# A nanobody against a RelE/ParE family toxin

The target, a type II toxin-antitoxin system RelE/ParE family toxin from the Parcubacteria group: MDKIKKALRKLDAKEQKLVREALILLKAGQYDTLDLKKLKGRDDIYRIRKGSIRIIFRKDRAGKIYILAIERRSNTTYNF

The starting nanobody: QVQLQESGGGLVQAGGSLRLSCAASGTITDDTVMGWYRQAPGKERELVAGIFYDGSAAYADSVKSRFTISRDNAKNTVYLQMNSLKPEDTAVYYCAAGLANGRGFDYWGQGTQVTVSS

The two are predicted to dock like this:
Amino acid sequence: MDKIKKALRKLDAKEQKLVREALILLKAGQYDTLDLKKLKGRDDIYRIRKGSIRIIFRKDRAGKIYILAIERRSNTTYNF
Amino acid sequence: QVQLQESGGGLVQAGGSLRLSCAASGTITDDTVMGWYRQAPGKERELVAGIFYDGSAAYADSVKSRFTISRDNAKNTVYLQMNSLKPEDTAVYYCAAGLANGRGFDYWGQGTQVTVSS
């Protein structure tokens, strides 16, 4: 099963629509319209925020996009 | 492999409308993104709109509210309804397709000219 399909299946329909819209813009290289940041410690790993969802991807030197994770921000649990 | 054929371009007066069609042949799956790009003389090719199999769509800011992308999965065809056309919309419009994950758009049509006269 495609990694994107697996991640999307865990989201509700509204969240899936938001992620797919962001993926279209990402695929088209329209970065100015995305809430995009480079992650610390890596030159090639980026994060997009879309509401409560974040998309983590790698961009190689040829500009090819590899989606690493699609997750809700509330899915991240730290020490209590 | 995917082959794309555009139709519906032409000359129209400012304020007018056109509907572009893109018929796809070959293997189209539910992770294929289809879309429209345009290129005006002397400018870089730019995104106009894209659409997933499920109808989820995104638009360039310059065409939001005026253009609508849609698809007919039974015909394997994507449409671009262009309303309230402006002279700056004049360009060659290209249909494009690619997988959601991985490369950018790998498949392109030959293009169809849209000319908006003032």

Residues are numbered sequentially along each chain, without an antibody numbering scheme. All structures and outcomes here are computed, and none has been tested experimentally.

The site centres on a target helix carrying Arg20, Leu23, Ile24, Lys27 and Ala28, which the binder covers with its loops and framework. CDR1 also approaches the target's N-terminal helix, while CDR3 reaches the strand from Lys64 to Ile67. Each mutant is built on, and compared with, the best design so far, called the reference.

## The central helix and its surroundings

The first mutant combines T32Y and F52W. Binder Thr32 has no lasting target contact, while Phe52 rests on target Arg20, Leu23 and Ile24. With both mutations introduced, predicted binding improves, and both are kept. Tyr32 makes no lasting contact either. Trp52 retains the packing and hydrogen-bonds to the Arg20 backbone, which phenylalanine cannot do, although this pair cannot assign credit.

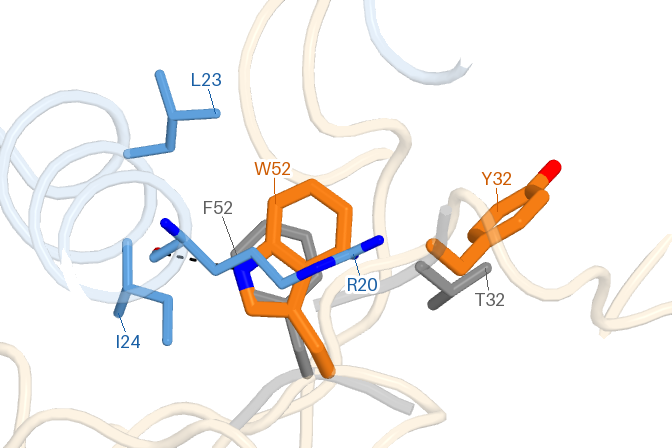
F52W and T32Y with target Arg20, Leu23 and Ile24, showing old side chains in gray, new ones in orange and target residues in blue. Dashes in these pictures mark polar contacts in a single prediction; the discussion ignores those that don't recur across predictions.

N101M replaces a CDR3 asparagine that packs against target Ile4 and Ile67 and hydrogen-bonds to the Ile67 backbone. In the model, the mutant performs like the reference and is set aside. Methionine lies against target Ile4 and Leu23, and binder Asp31 gains a salt bridge to target Lys5. These changes may offset the lost hydrogen bond.

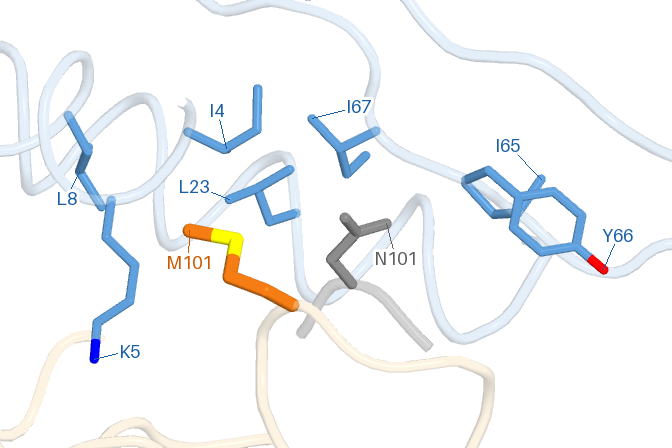
N101M with target Ile4, Leu8, Leu23 and Ile67.

S56D and F105A alter binder residues that touch target Arg20 and Lys27, respectively. This mutant's predicted binding parallels the reference, and neither mutation is retained. Asp56 contacts target Lys17 and forms a salt bridge with Arg20, while Ala105 loses touch with the target. The effects may cancel, or both may be small.

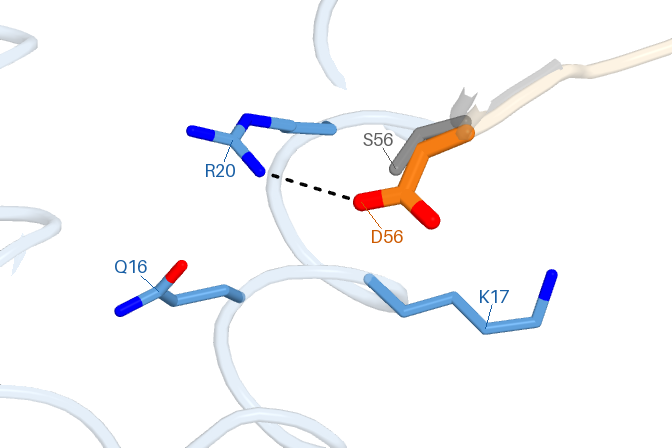
S56D with target Lys17 and Arg20.

V33I enlarges a CDR1 side chain that sits on target Ile24. It produces tighter predicted binding and joins the reference. Isoleucine has the same partner, so its extra carbon probably fills the hydrophobic contact more completely.

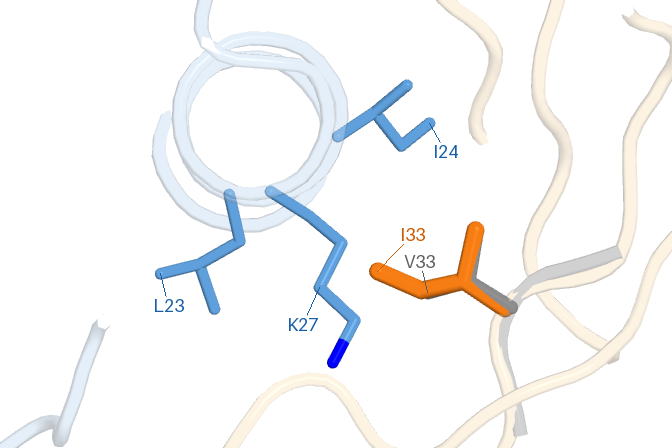
V33I with target Leu23, Ile24 and Lys27.

I51V shortens a CDR2 residue that only grazes target Ile24. The computed outcome is on par with the reference, which stands. Valine is equally peripheral, suggesting that the deleted carbon does little at the interface.

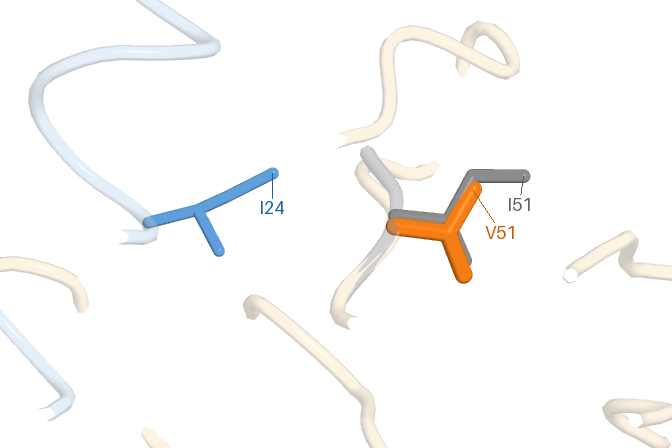
I51V with target Ile24.

## CDR1 and the target's N-terminus

D31E lengthens a binder acid lying near the like charge of target Asp2. Calculations indicate that it is neutral toward complex formation, and it is dropped. Glutamate leaves the two negative charges close together.

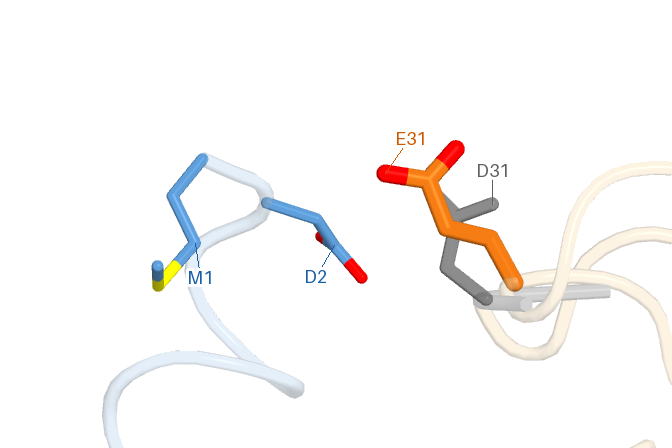
D31E with target Met1 and Asp2.

D31N removes the binder's charge beside that same Asp2. When it is introduced, predicted binding holds steady, so Asp31 stays. Asn31 only brushes Asp2, and contacts shift around binder Ile33, Asn101 and Arg103. The like-charge pairing apparently costs little.

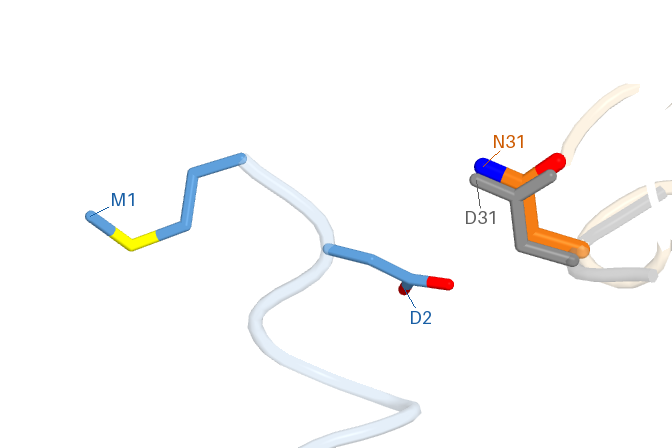
D31N with target Met1 and Asp2.

## The loops around target Ile24 and Lys27

G50N and G104D give side chains to binder glycines. Gly50 lightly touches target Ile24, and the Gly104 backbone hydrogen-bonds to target Lys27. As modelled, the mutant falls far short of the reference and is discarded. No reliable bound arrangement emerges. Either position might lack room or need glycine's flexibility.

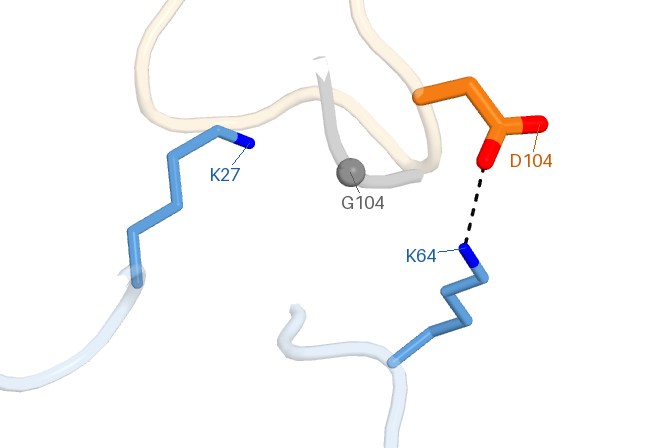
G104D with target Lys27 and Lys64.

G50L accompanies N101K, changing the glycine beside target Ile24 and the asparagine that now contacts target Ile4, Tyr66 and Ile67. Predicted binding is far below that of the reference, which is unchanged. Again the model cannot place the binder with confidence. The shared loss of Gly50 suggests crowding, but lysine may also suit this hydrophobic patch poorly, and neither mutation is tested alone.

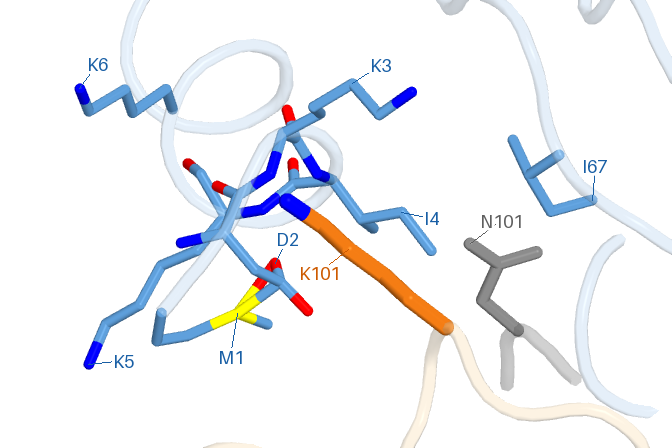
N101K, with the mutant overlaid on the earlier design's pose, near target Ile4, Lys5 and Ile67.

W52F reverts the binder tryptophan that covers target Arg20, Leu23 and Ile24 and bonds to the Arg20 backbone. The result is weaker predicted binding, so Trp52 remains. Phenylalanine keeps the packing partners but loses the hydrogen bond. This single mutation shows that Trp52 contributes in the model, probably through its indole NH and broader ring.

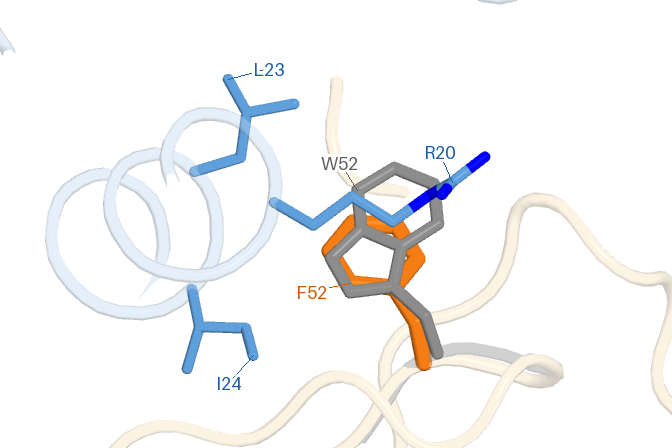
W52F with target Arg20, Leu23 and Ile24.

D31Y and R103L replace the binder acid near target Asp2 and the arginine resting on target Lys64. The mutant is predicted to bind more loosely than the reference and is not kept. Tyr31 packs against and hydrogen-bonds to target Lys5, while binder Asp30 loses its salt bridge to that lysine. Leu103 still touches Lys64. The lost bridge may matter, but either mutation could be responsible.

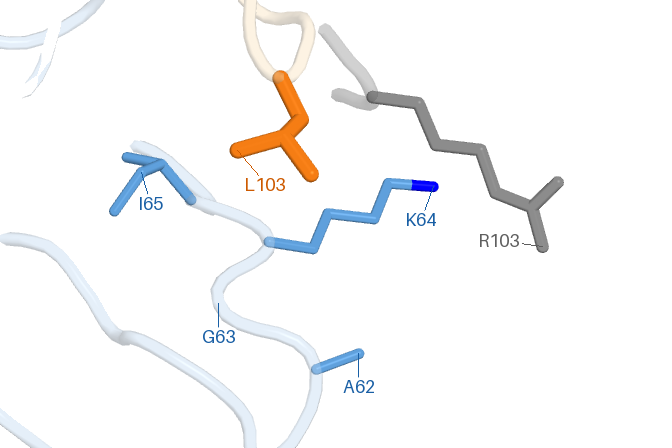
R103L with target Ala62, Gly63, Lys64 and Ile65.

## CDR3 and the patch around target Ile4

N101F puts a ring in place of the binder asparagine contacting target Ile4, Tyr66 and Ile67. Calculations find no clear effect on complex formation, and Asn101 stays. Phenylalanine meets target Met1, Ile4, Lys5 and Leu23, while binder Asp30 and Asp31 gain salt bridges to target Arg9 and Lys5, respectively. As with methionine, new contacts seem only to balance the lost backbone hydrogen bond.

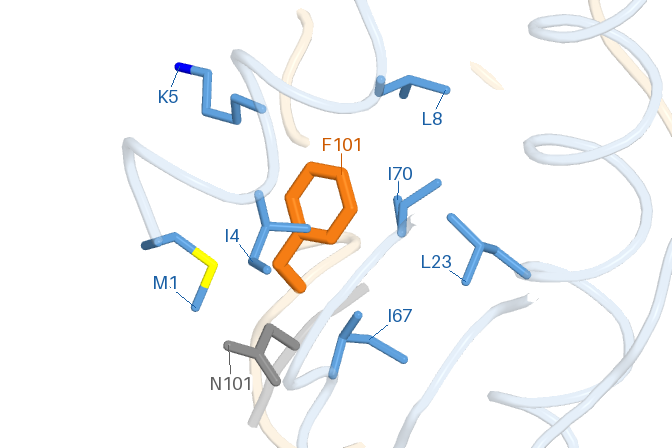
N101F with target Met1, Ile4, Lys5 and Leu23.

A100V enlarges a binder alanine that scarcely reaches target Ile4, Leu23 and Lys27. With it, predicted binding improves, and the mutant becomes the reference. Valine packs against target Ile4, Leu23 and Ile67, and its backbone hydrogen-bonds to Lys27. The branched side chain likely fills hydrophobic space that alanine leaves open.

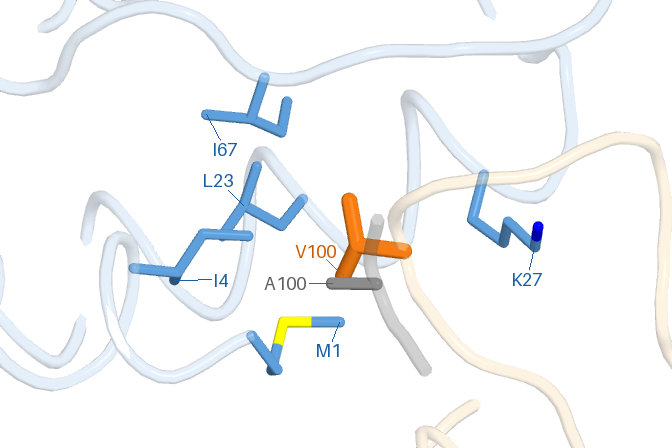
A100V with target Ile4, Leu23, Lys27 and Ile67.

N101M returns, paired with F105E. Binder Asn101 now touches target Tyr66 and bonds to the Ile67 backbone, while Phe105 rests on target Lys27. The mutant outperforms the reference in the model, and both mutations are adopted. Met101 packs against target Ile4, Leu8 and Leu23, whereas Glu105 has no lasting contact. Binder Asp106 gains a salt bridge to Lys27, and Asp31 replaces Asp30 as the partner of target Lys5. Since N101M alone was neutral earlier, the gain could reflect the neighbouring Val100, the added negative charge near a basic surface, or their combination.

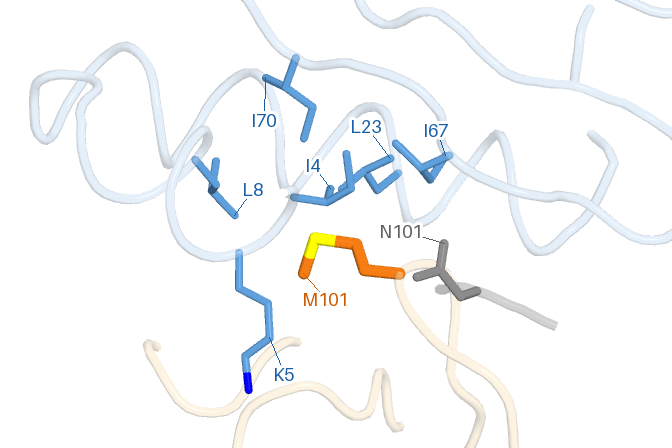
N101M, with the old binder overlaid on the new pose, near target Ile4, Leu8 and Leu23.

## The CDR2 rim

Y59S removes a binder ring from a position only marginally in contact with target Leu25. Predicted binding parallels the reference, and Tyr59 is retained. Serine is just as marginal, so the ring probably adds little to recognition.

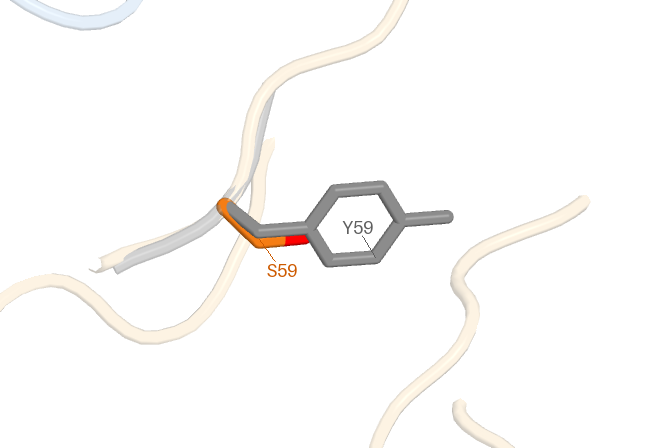
Y59S, with no target residue close enough to be drawn.

D54Q neutralizes a binder acid that forms a salt bridge with target Arg20. It leaves predicted binding essentially unaltered and is not adopted. Glutamine packs against Arg20 instead, which may compensate for a bridge already weakened by surrounding water.

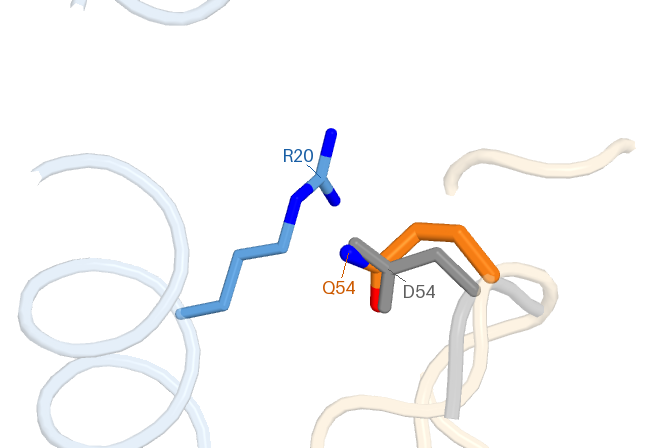
D54Q with target Arg20.

I51V is tried in this newer background, where binder Ile51 still just skims target Ile24. The computed outcome again matches the reference, and isoleucine stays. Valine makes the same faint contact, consistent with a minor interface role.

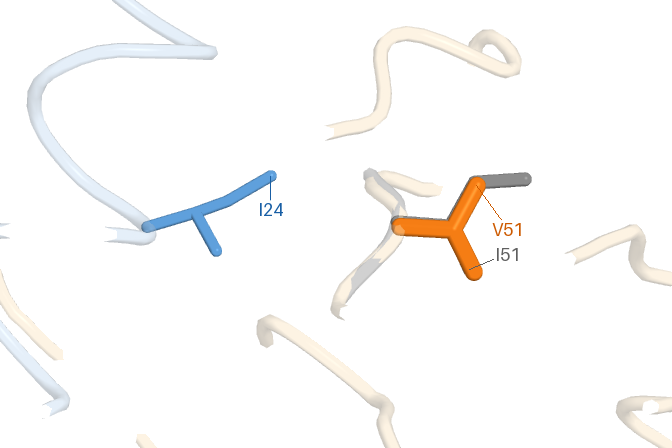
I51V with target Ile24.

## What the target wants from a binder

The best design carries T32Y, V33I, F52W, A100V, N101M and F105E. Its interface is modelled with confidence, and it is predicted to bind far better than the starting nanobody.

Its sequence: QVQLQESGGGLVQAGGSLRLSCAASGTITDDYIMGWYRQAPGKERELVAGIWYDGSAAYADSVKSRFTISRDNAKNTVYLQMNSLKPEDTAVYYCAAGLVMGRGEDYWGQGTQVTVSS

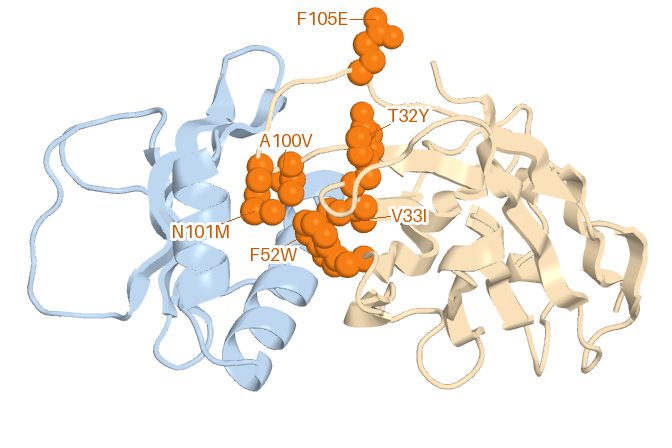
The whole final complex, with the target pale blue, the binder pale orange and side chains that differ from the start as orange spheres.

The predictions favor close hydrophobic packing around target Leu23 and Ile24. The best-supported binder choices are isoleucine at 33, valine at 100 and tryptophan at 52, which also donates a hydrogen bond to the target backbone. Met101 extends the packing toward target Ile4 and Leu8, but is favored only together with Glu105, and Tyr32 has no demonstrated role. Binder Tyr37, Leu47 and Ala58, never varied, cover the rest of the central helix.

Around this core, binder Asp31, Asp54 and Asp106 pair with target Lys5, Arg20 and Lys27, respectively, although the charges at 31 and 54 each appear dispensable where tested. The predictions argue against returning to phenylalanine at 52 or combining D31Y with R103L. They also favor leaving Gly50 and Gly104 in place and avoiding lysine at 101, with the caution that those positions' large losses all come from paired mutations.